Client: The target is nitrate reductase from Alphaproteobacteria.

Target sequence: MTGFFNPLARRPKPGYREAVDRIKAETRSCLELSDDVTVSVTELNCREPGCPDTETIIAILRVGQSPRIARIHKAIPEVEMAELAAALSALPP

Starting nanobody: EVQLLESGGGEVQPGGSLRLSCAASGFSIRYAILSWYRQAPGKQREWVSTILILGYAAYAESVKGRFTISRDNAKNTLYLQMSSLRAEDTAVYYCARERSAIEGFVTTETMDVWGQGTLVTVKP

Predicted starting complex, target first:
């Protein structure tokens, strides 16, 4: 797989969109989610004084149900699939 | 002092509309996950709707298509627009903020701040 960087790209850091897509795909696979379920992936920086942590928040949205939330204390590009799988498996059924 | 204050409740005929407001103070709603709950007399408090940080909204099946949750970050205020109201919508409505460390389903157990509630009565 040869890669040419596109010098015309004026997007967020390279790999960011791929990381989001990877987290969504792994979330769907790990929880065996059907197509009607929405997976939202958000990066949140702590905004309170004394709390410098960055989090990835994964919200699983099913019609008629309250959101189901998983959190990983890393920026989206830094999330590892093993820790994502662990966080998802620890969610209550 | 973190506080939530609901307003806009009242009496309405079946099929009518109301807009509830929830004014927040002591924190910015921009960075919060916020919910509406309701409690009818003699019943458990039940989930109505949640708005996520990016503006995605979720609704209980019983209100979907009739209720719309929204926020105005500049006014630091959460809203619930209710339409096509029915007798079973009669309840005290509460706004609530999710704990910042919430994992799992949004439930009454995952809230760290509640408003005092506002009564909505839909006449029989």
């Amino acid at each position: 797989m040869t890669g040419f960087f596109n010098p015309l790209a004026r997007r967020p850091k390279p790999g960011y969109r791929e990381a989001v897509d990877r987290i969504k795909a792994e979330t769907r696979s790990c929880l065996e989610l059907s197509d009607d379920v929405t997976v939202s992936v958000t990066e949140l920086n702590c905004r309170e004084p004394g709390c410098p942590d960055t989090e990835t928040i994964i919200a699983i949205l099913r019609v008629g149900q309250s959101p189901r939330i998983a959190r990983i204390h890393k920026a989206i590009p830094e999330v590892e699939m093993a820790e994502l799988a662990a966080a998802l498996s620890a969610l209550p059924p | 002092e973190v506080q939530l204050l609901e307003s806009g409740g009242g009496e309405v005929q079946p099929g009518g509309s109301l807009r509830l407001s929830c004014a927040a103070s002591g924190f910015s709603i921009r960075y919060a996950i916020l919910s509406w709950y309701r409690q009818a007399p003699g019943k458990q408090r039940e989930w109505v709707s949640t708005i996520l940080i990016l503006g995605y909204a979720a609704y209980a099946e019983s209100v979907k298509g009739r209720f719309t949750i929204s926020r105005d970050n500049a006014k630091n205020t959460l809203y619930l627009q209710m339409s096509s109201l029915r007798a079973e919508d009669t309840a005290v409505y509460y706004c609530a903020r999710e704990r910042s460390a919430i994992e799992g389903f949004v439930t009454t157990e995952t809230m760290d701040v509640w408003g005092q509630g506002t009564l909505v009565t839909v006449k029989p």

Consultant: Every structure and outcome we discuss is a computed prediction, untested by experiment.

Client: With each chain numbered sequentially, the first trial is A32Y in the binder's CDR1, where alanine has no steady contact with the target. Does it improve predicted recognition?

Consultant: Yes, predicted recognition improves greatly, and A32Y is carried forward. The tyrosine hydrogen-bonds to target E48, which also gains a hydrogen bond from binder S28 and contact with binder Y31. A large side chain probably bridges a gap that alanine cannot, settling CDR1 against this target loop.

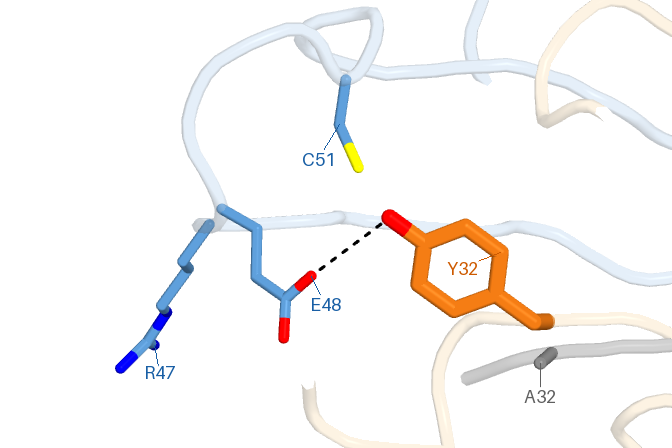
A32Y, with the old side chain in gray, the new one in orange and target R47, E48 and C51 in blue. The close-ups each come from a single predicted structure, whose polar contacts are dashed; a bond that most other predictions lack is treated as absent in the text.

Client: In CDR3, F105 rests against target R68 and P93. I'm curious whether F105R is expected to hold the target more firmly than the best design so far does.

Consultant: No, about as firmly in the predictions, so F105 stays. The arginine lies against target S66 and R68 and hydrogen-bonds to the S66 backbone. That bond may be offset by placing a positive charge beside R68.

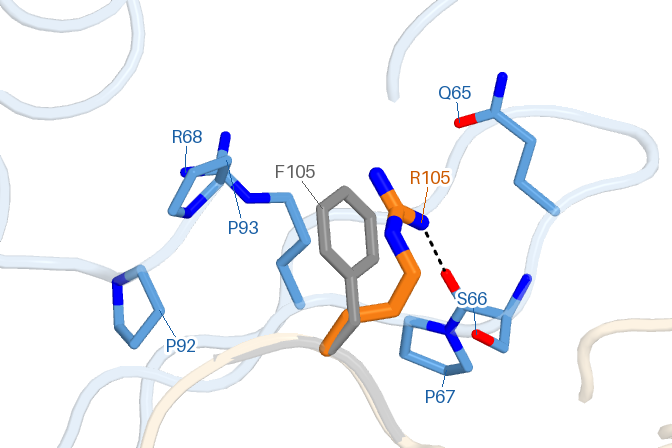
F105R beside target S66, R68 and P93.

Client: CDR3 residues S100 and I102 both make backbone hydrogen bonds to target R71, and I102 also touches target I69. Is S100R with I102D a predicted improvement or a regression?

Consultant: A regression in predicted binding, and neither is kept. R100 forms a salt bridge with target E55 and touches L44 and C51. Both bonds to R71 persist, but D102 no longer touches I69, and binder Y32 loses its bond to target E48. Trading a hydrophobic contact for a charge may cost more than the salt bridge returns, although neither replacement can be blamed alone.

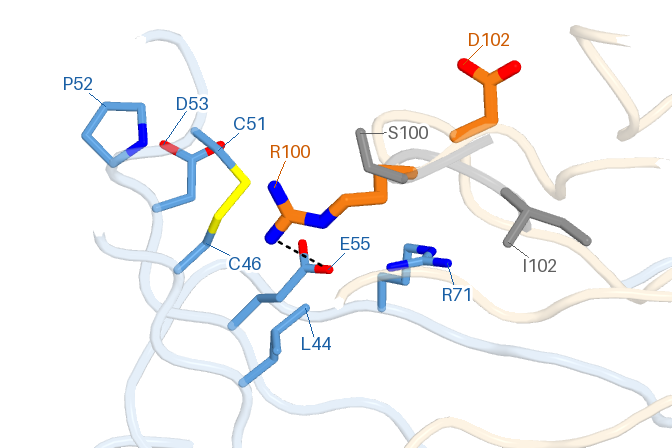
S100R and I102D with target L44, C51, E55 and R71.

Client: G104 in CDR3 pairs backbone to backbone with I69, on a target strand. Tighter or looser predicted binding after G104L?

Consultant: Much looser, as modelled, so glycine stays. The variant has no reliable placement on the target, leaving no new contacts to interpret. My inference is that the close backbone pairing leaves little room for a side chain.

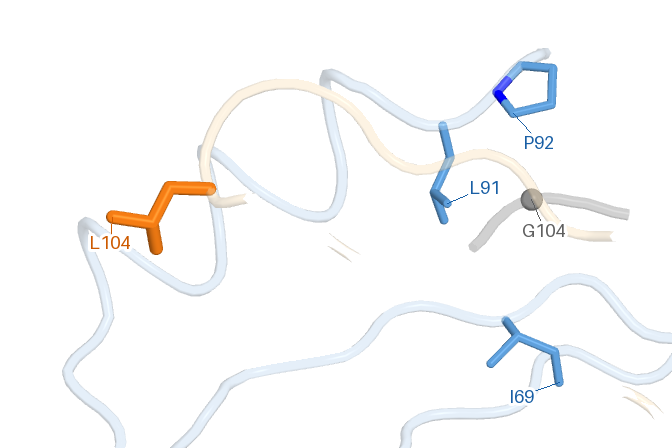
G104L laid onto the earlier design's pose, with target I69, L91 and P92.

Client: Its neighbor E103 leans on target R71. Hypothetically, would E103S make this binder worse or better?

Consultant: Better, by prediction, and E103S joins A32Y. Serine hydrogen-bonds to the backbone of R71, so a short polar group may suit this strand better than a long acidic one. The gain comes despite the loss of the bond between binder Y32 and target E48, which suggests that bond is dispensable.

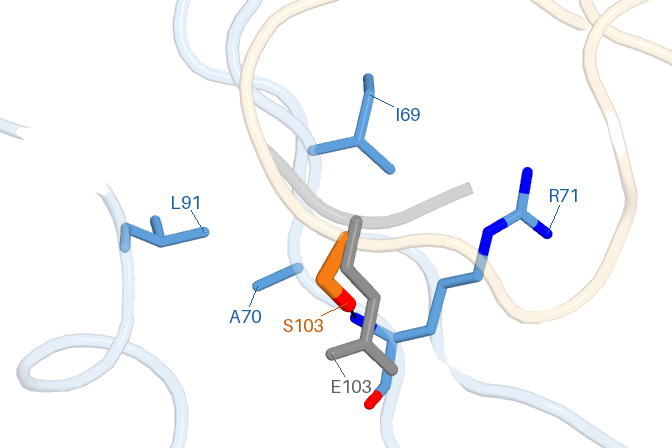
E103S beside target I69, A70 and R71.

Client: Binder I102 now engages the target through its backbone bond to R71. Does I102L confer better modelled recognition?

Consultant: No, modelled recognition is essentially unaffected, and I102 remains. Leucine makes the same bond, as one might expect when a similar side chain is swapped onto a backbone contact.

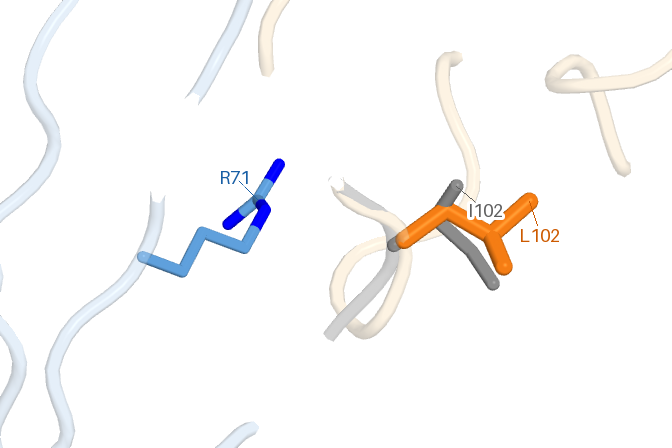
I102L beside target R71.

Client: Returning to binder G104 and its backbone pairing with target I69, is G104Y predicted to leave the target more firmly bound?

Consultant: No, far less firmly in the model, and it is dropped. The pairing disappears, and the tyrosine only grazes target R71, E83 and A87. Binder Y56 also loses target S40. The ring seems too large to fit without displacing CDR3.

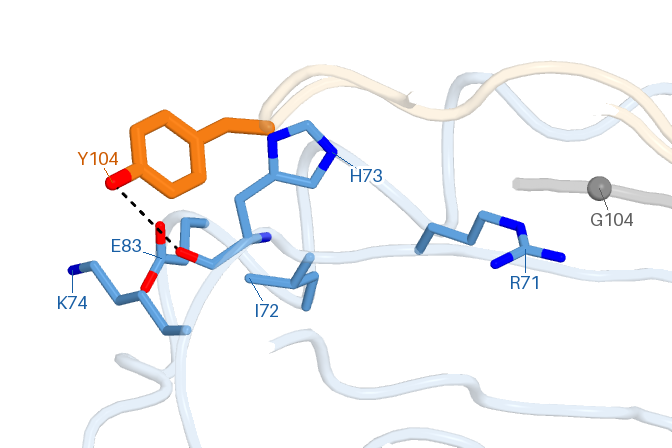
G104Y, with the old binder laid onto the new pose, near target R71, H73 and E83.

Client: G104T puts a smaller side chain at that same pairing with target I69. Is it a computed improvement or a regression over the best design so far?

Consultant: A large computed regression, so G104 stays. Threonine keeps the backbone bond, so the contacts don't explain the loss. Taken with leucine and tyrosine, it suggests that the position needs glycine's tiny size or its freedom to adopt unusual backbone angles.

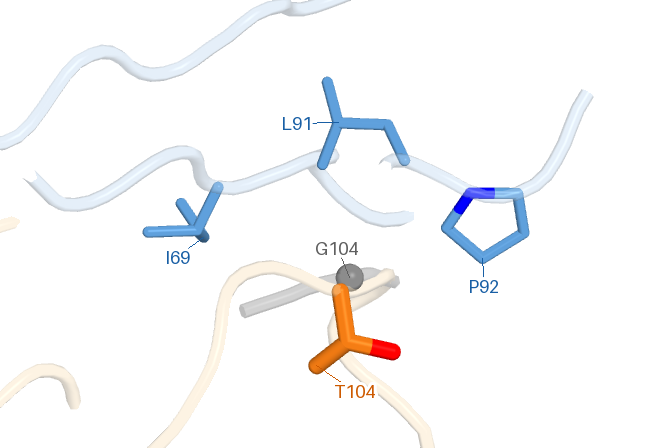
G104T beside target I69, L91 and P92.

Client: Binder S100 currently sits against P52 in a target loop. Tighter or looser in the predictions after S100T?

Consultant: Neither, really; predicted binding is about level, and serine is retained. Threonine keeps the P52 contact and adds a hydrogen bond to the backbone of target G50. Such a bond may do little more than replace one with water.

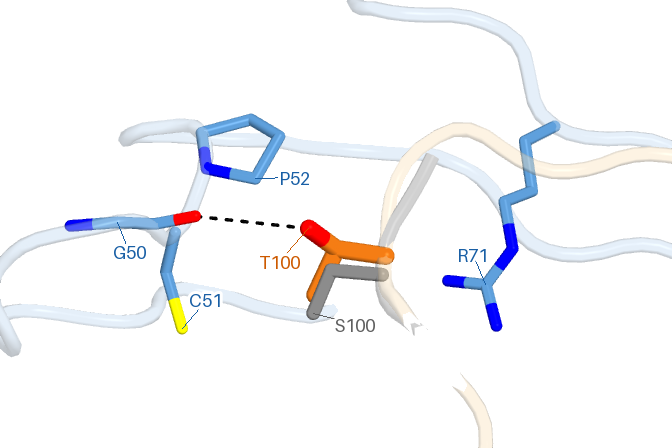
S100T beside target G50, C51 and P52.

Client: V106 in CDR3 makes backbone hydrogen bonds with target S66 and P67 and nestles against that proline. Would V106M be expected to make binding worse or better?

Consultant: Far worse, the predictions say, and valine stays. Methionine preserves those contacts and even reaches target I69, so the contacts alone give no explanation. Possibly the compact, beta-branched valine supports the extended backbone and fits this space better than a long, flexible chain.

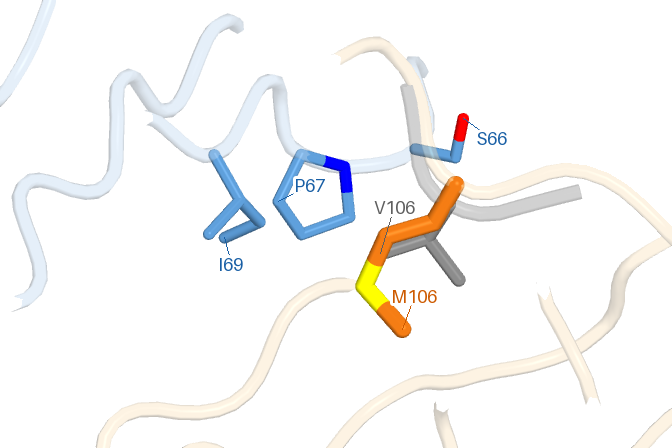
V106M beside target S66, P67 and I69.

Client: In CDR2, L52 lies against A59 and L61 on a target strand. Does L52W improve predicted recognition?

Consultant: No, predicted recognition worsens sharply, and L52 is kept. No dependable bound arrangement emerges. Leucine probably already fills the space over this hydrophobic patch, leaving too little for tryptophan's rigid double ring.

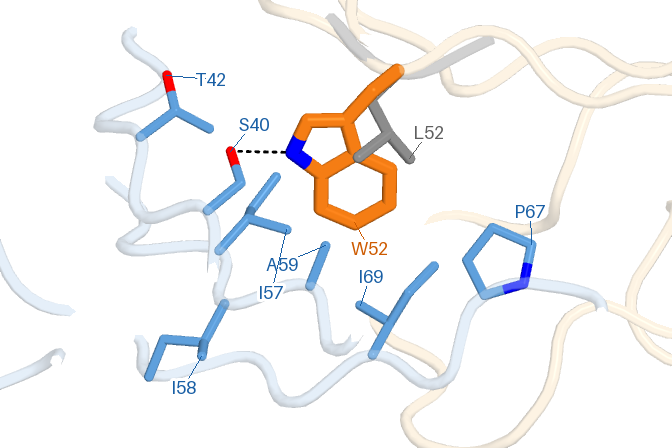
L52W with target I57, A59, P67 and I69.

Client: The next trial combines F27Y and V106F. F27 in CDR1 only brushes target E48, while V106 has its backbone bonds to target S66 and P67. Is the target expected to be held more firmly?

Consultant: No, the expected hold is far weaker, and both are discarded. Y27 still only brushes E48. F106 loses the backbone bonds and lies instead against target I69, A70, R71, A87 and L91, while binder F105 loses target R68. I suspect the shifted CDR3, though this trial doesn't separate the replacements.

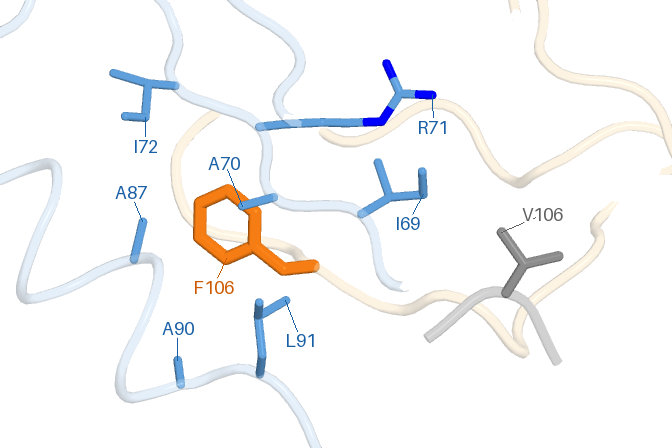
V106F, with the old binder laid onto the new pose, near target I69, A70, R71, A87 and L91.

Client: A101 in CDR3 makes only glancing contact with target E55 and R71. In terms of predicted binding, is A101G an improvement or a regression?

Consultant: A predicted improvement, so the best design so far now carries A32Y, E103S and A101G. Glycine has the same faint contacts, which leave the gain unexplained. Added flexibility might let neighboring CDR3 residues settle more comfortably along the target.

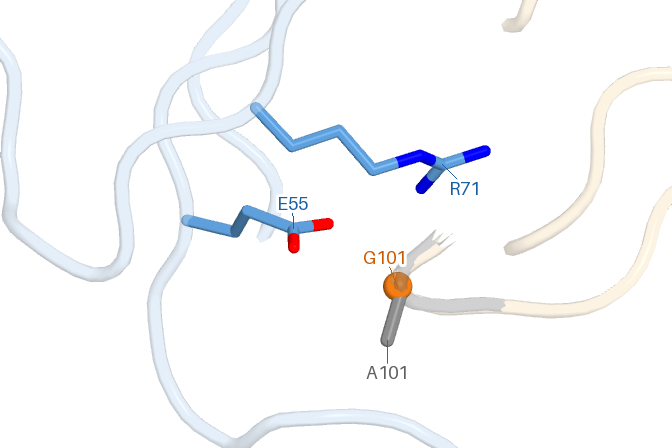
A101G near target E55 and R71.

Client: T50 in CDR2 touches target P67. Tighter or looser modelled binding after T50I?

Consultant: Much looser in the model, and threonine stays. Isoleucine still touches P67, and binder V106 gains target I69, but binder A58 loses P67 and binder Y56 loses target S40. The extra bulk may nudge CDR2 away from the target, or the missing hydroxyl may matter to the binder's own shape.

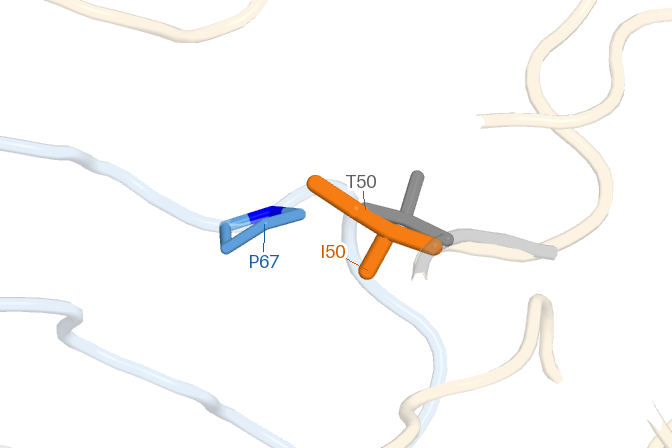
T50I beside target P67.

Client: Back at binder V106, with its backbone bonds to target S66 and P67, would V106Y hypothetically make binding worse or better?

Consultant: Far worse, as predicted here, so it is not adopted. Tyrosine loses those bonds and merely skims target R71, while binder Y31, L52 and Y56 each lose a contact. Methionine, phenylalanine and tyrosine all appear in much poorer variants, which points to a site with little tolerance for anything larger than valine.

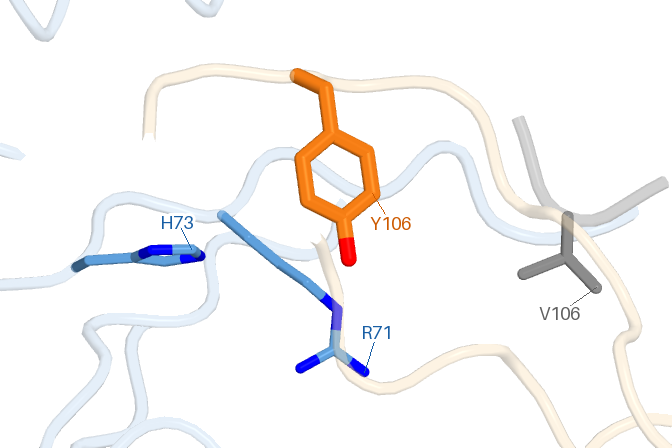
V106Y, with the old binder laid onto the new pose, near target R71 and H73.

Client: Y56 in CDR2 touches target S40, and binder F105 now rests on target R68 and P92. I wonder whether Y56L with F105R gives a firmer predicted hold than the best design so far.

Consultant: Yes, the predicted hold is firmer, and both are carried forward. L56 meets target L61, a natural hydrophobic match. R105 hydrogen-bonds to the backbones of target S66 and P93 while lying against the like-charged R68, and binder E98 loses a salt bridge with target R71. Since F105R alone is neutral in an earlier design, Y56L may supply the gain, but no trial tests it separately.

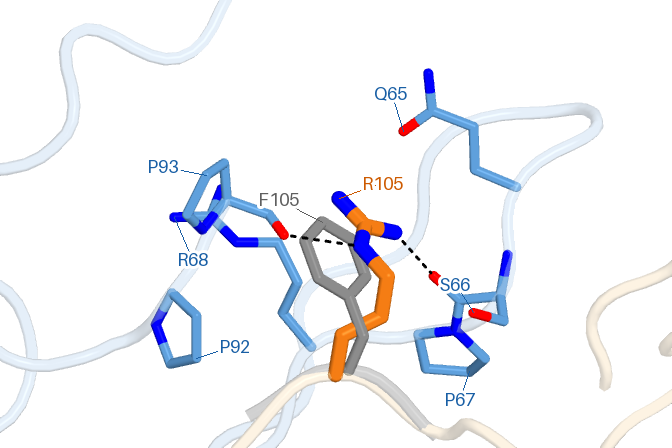
F105R with target S66, R68, P92 and P93.

Client: Binder S103 hydrogen-bonds to the backbone of target R71. Does S103Y confer improved recognition in the predictions?

Consultant: No, predicted recognition worsens, and serine stays. Tyrosine gives up that bond, reaching target A70, A87, A90 and L91 and bonding to the A87 backbone. Meanwhile, binder Y31 and S100 both lose target C51. The ring's new contacts seem to come at the expense of the fit elsewhere.

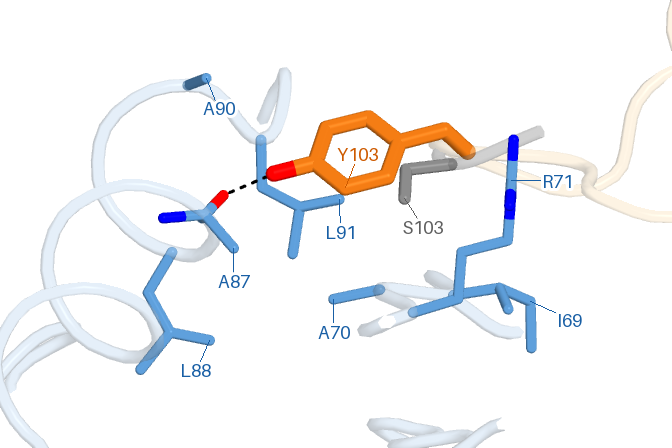
S103Y among target A70, R71, A87, A90 and L91.

Client: R99 in CDR3 hardly reaches target R71. Is R99Q a computed improvement or a regression?

Consultant: Neither; its computed binding is on par, and R99 remains. Glutamine is just as peripheral, which may be why removing a positive charge near R71 makes so little difference.

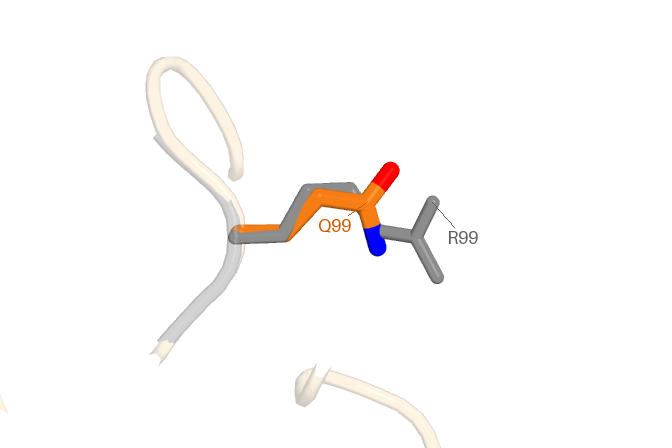
R99Q, with no target residue close enough to be drawn.

Client: Binder Y32 now lies against target C51. Tighter or looser predicted binding after Y32V?

Consultant: Looser, by prediction, so tyrosine stays. Valine makes no lasting target contact, binder S28 loses its hydrogen bonds to target E48, and binder S100 loses C51. Like alanine, valine appears too short to reach this loop and support the contacts around it.

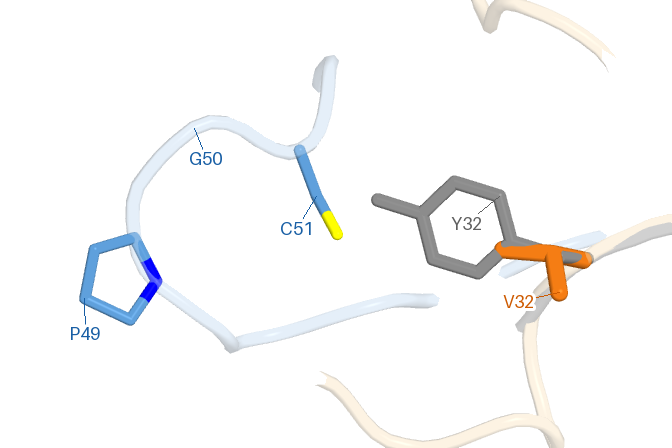
Y32V near target P49, G50 and C51.

Client: Which design ranks best overall?

Consultant: The one with A32Y, Y56L, A101G, E103S and F105R. It is predicted to bind far better than the starting design, and its interface is modelled with confidence.

Its sequence: EVQLLESGGGEVQPGGSLRLSCAASGFSIRYYILSWYRQAPGKQREWVSTILILGLAAYAESVKGRFTISRDNAKNTLYLQMSSLRAEDTAVYYCARERSGISGRVTTETMDVWGQGTLVTVKP

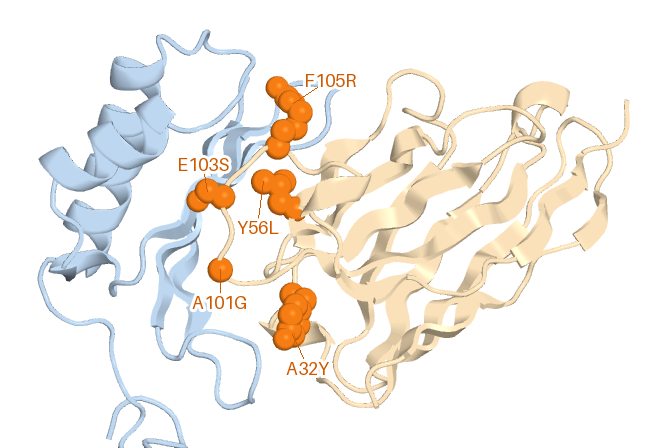
The whole final complex, with the target in pale blue, the binder in pale orange and side chains that differ from the start as orange spheres.

Client: What does this target want from a binder?

Consultant: The predictions favor a CDR3 that runs along target S66 to R71, held by backbone hydrogen bonds from binder I102, G104 and V106. They prefer glycine at 101 and 104, a small polar serine at 103 and a compact valine at 106. There is more latitude at 99, 100, 102 and 105, where the single replacements tried change little.

In CDR2, they favor modest side chains: threonine at 50 against target P67, leucine at 52 over target A59 and L61, and probably leucine at 56, which appears only alongside R105. In CDR1, they favor tyrosine at 32, long enough to join binder S28 and Y31 at the target loop around E48 and C51. Binder W47, I53 and L54 also line the interface, but no trial varies them.

The predictions argue against added bulk at binder positions 50, 52, 104 and 106, a large ring at 103, a short side chain at 32, and S100R combined with I102D. They favor preserving the backbone pairing and the snug fit around it over simply adding contacts.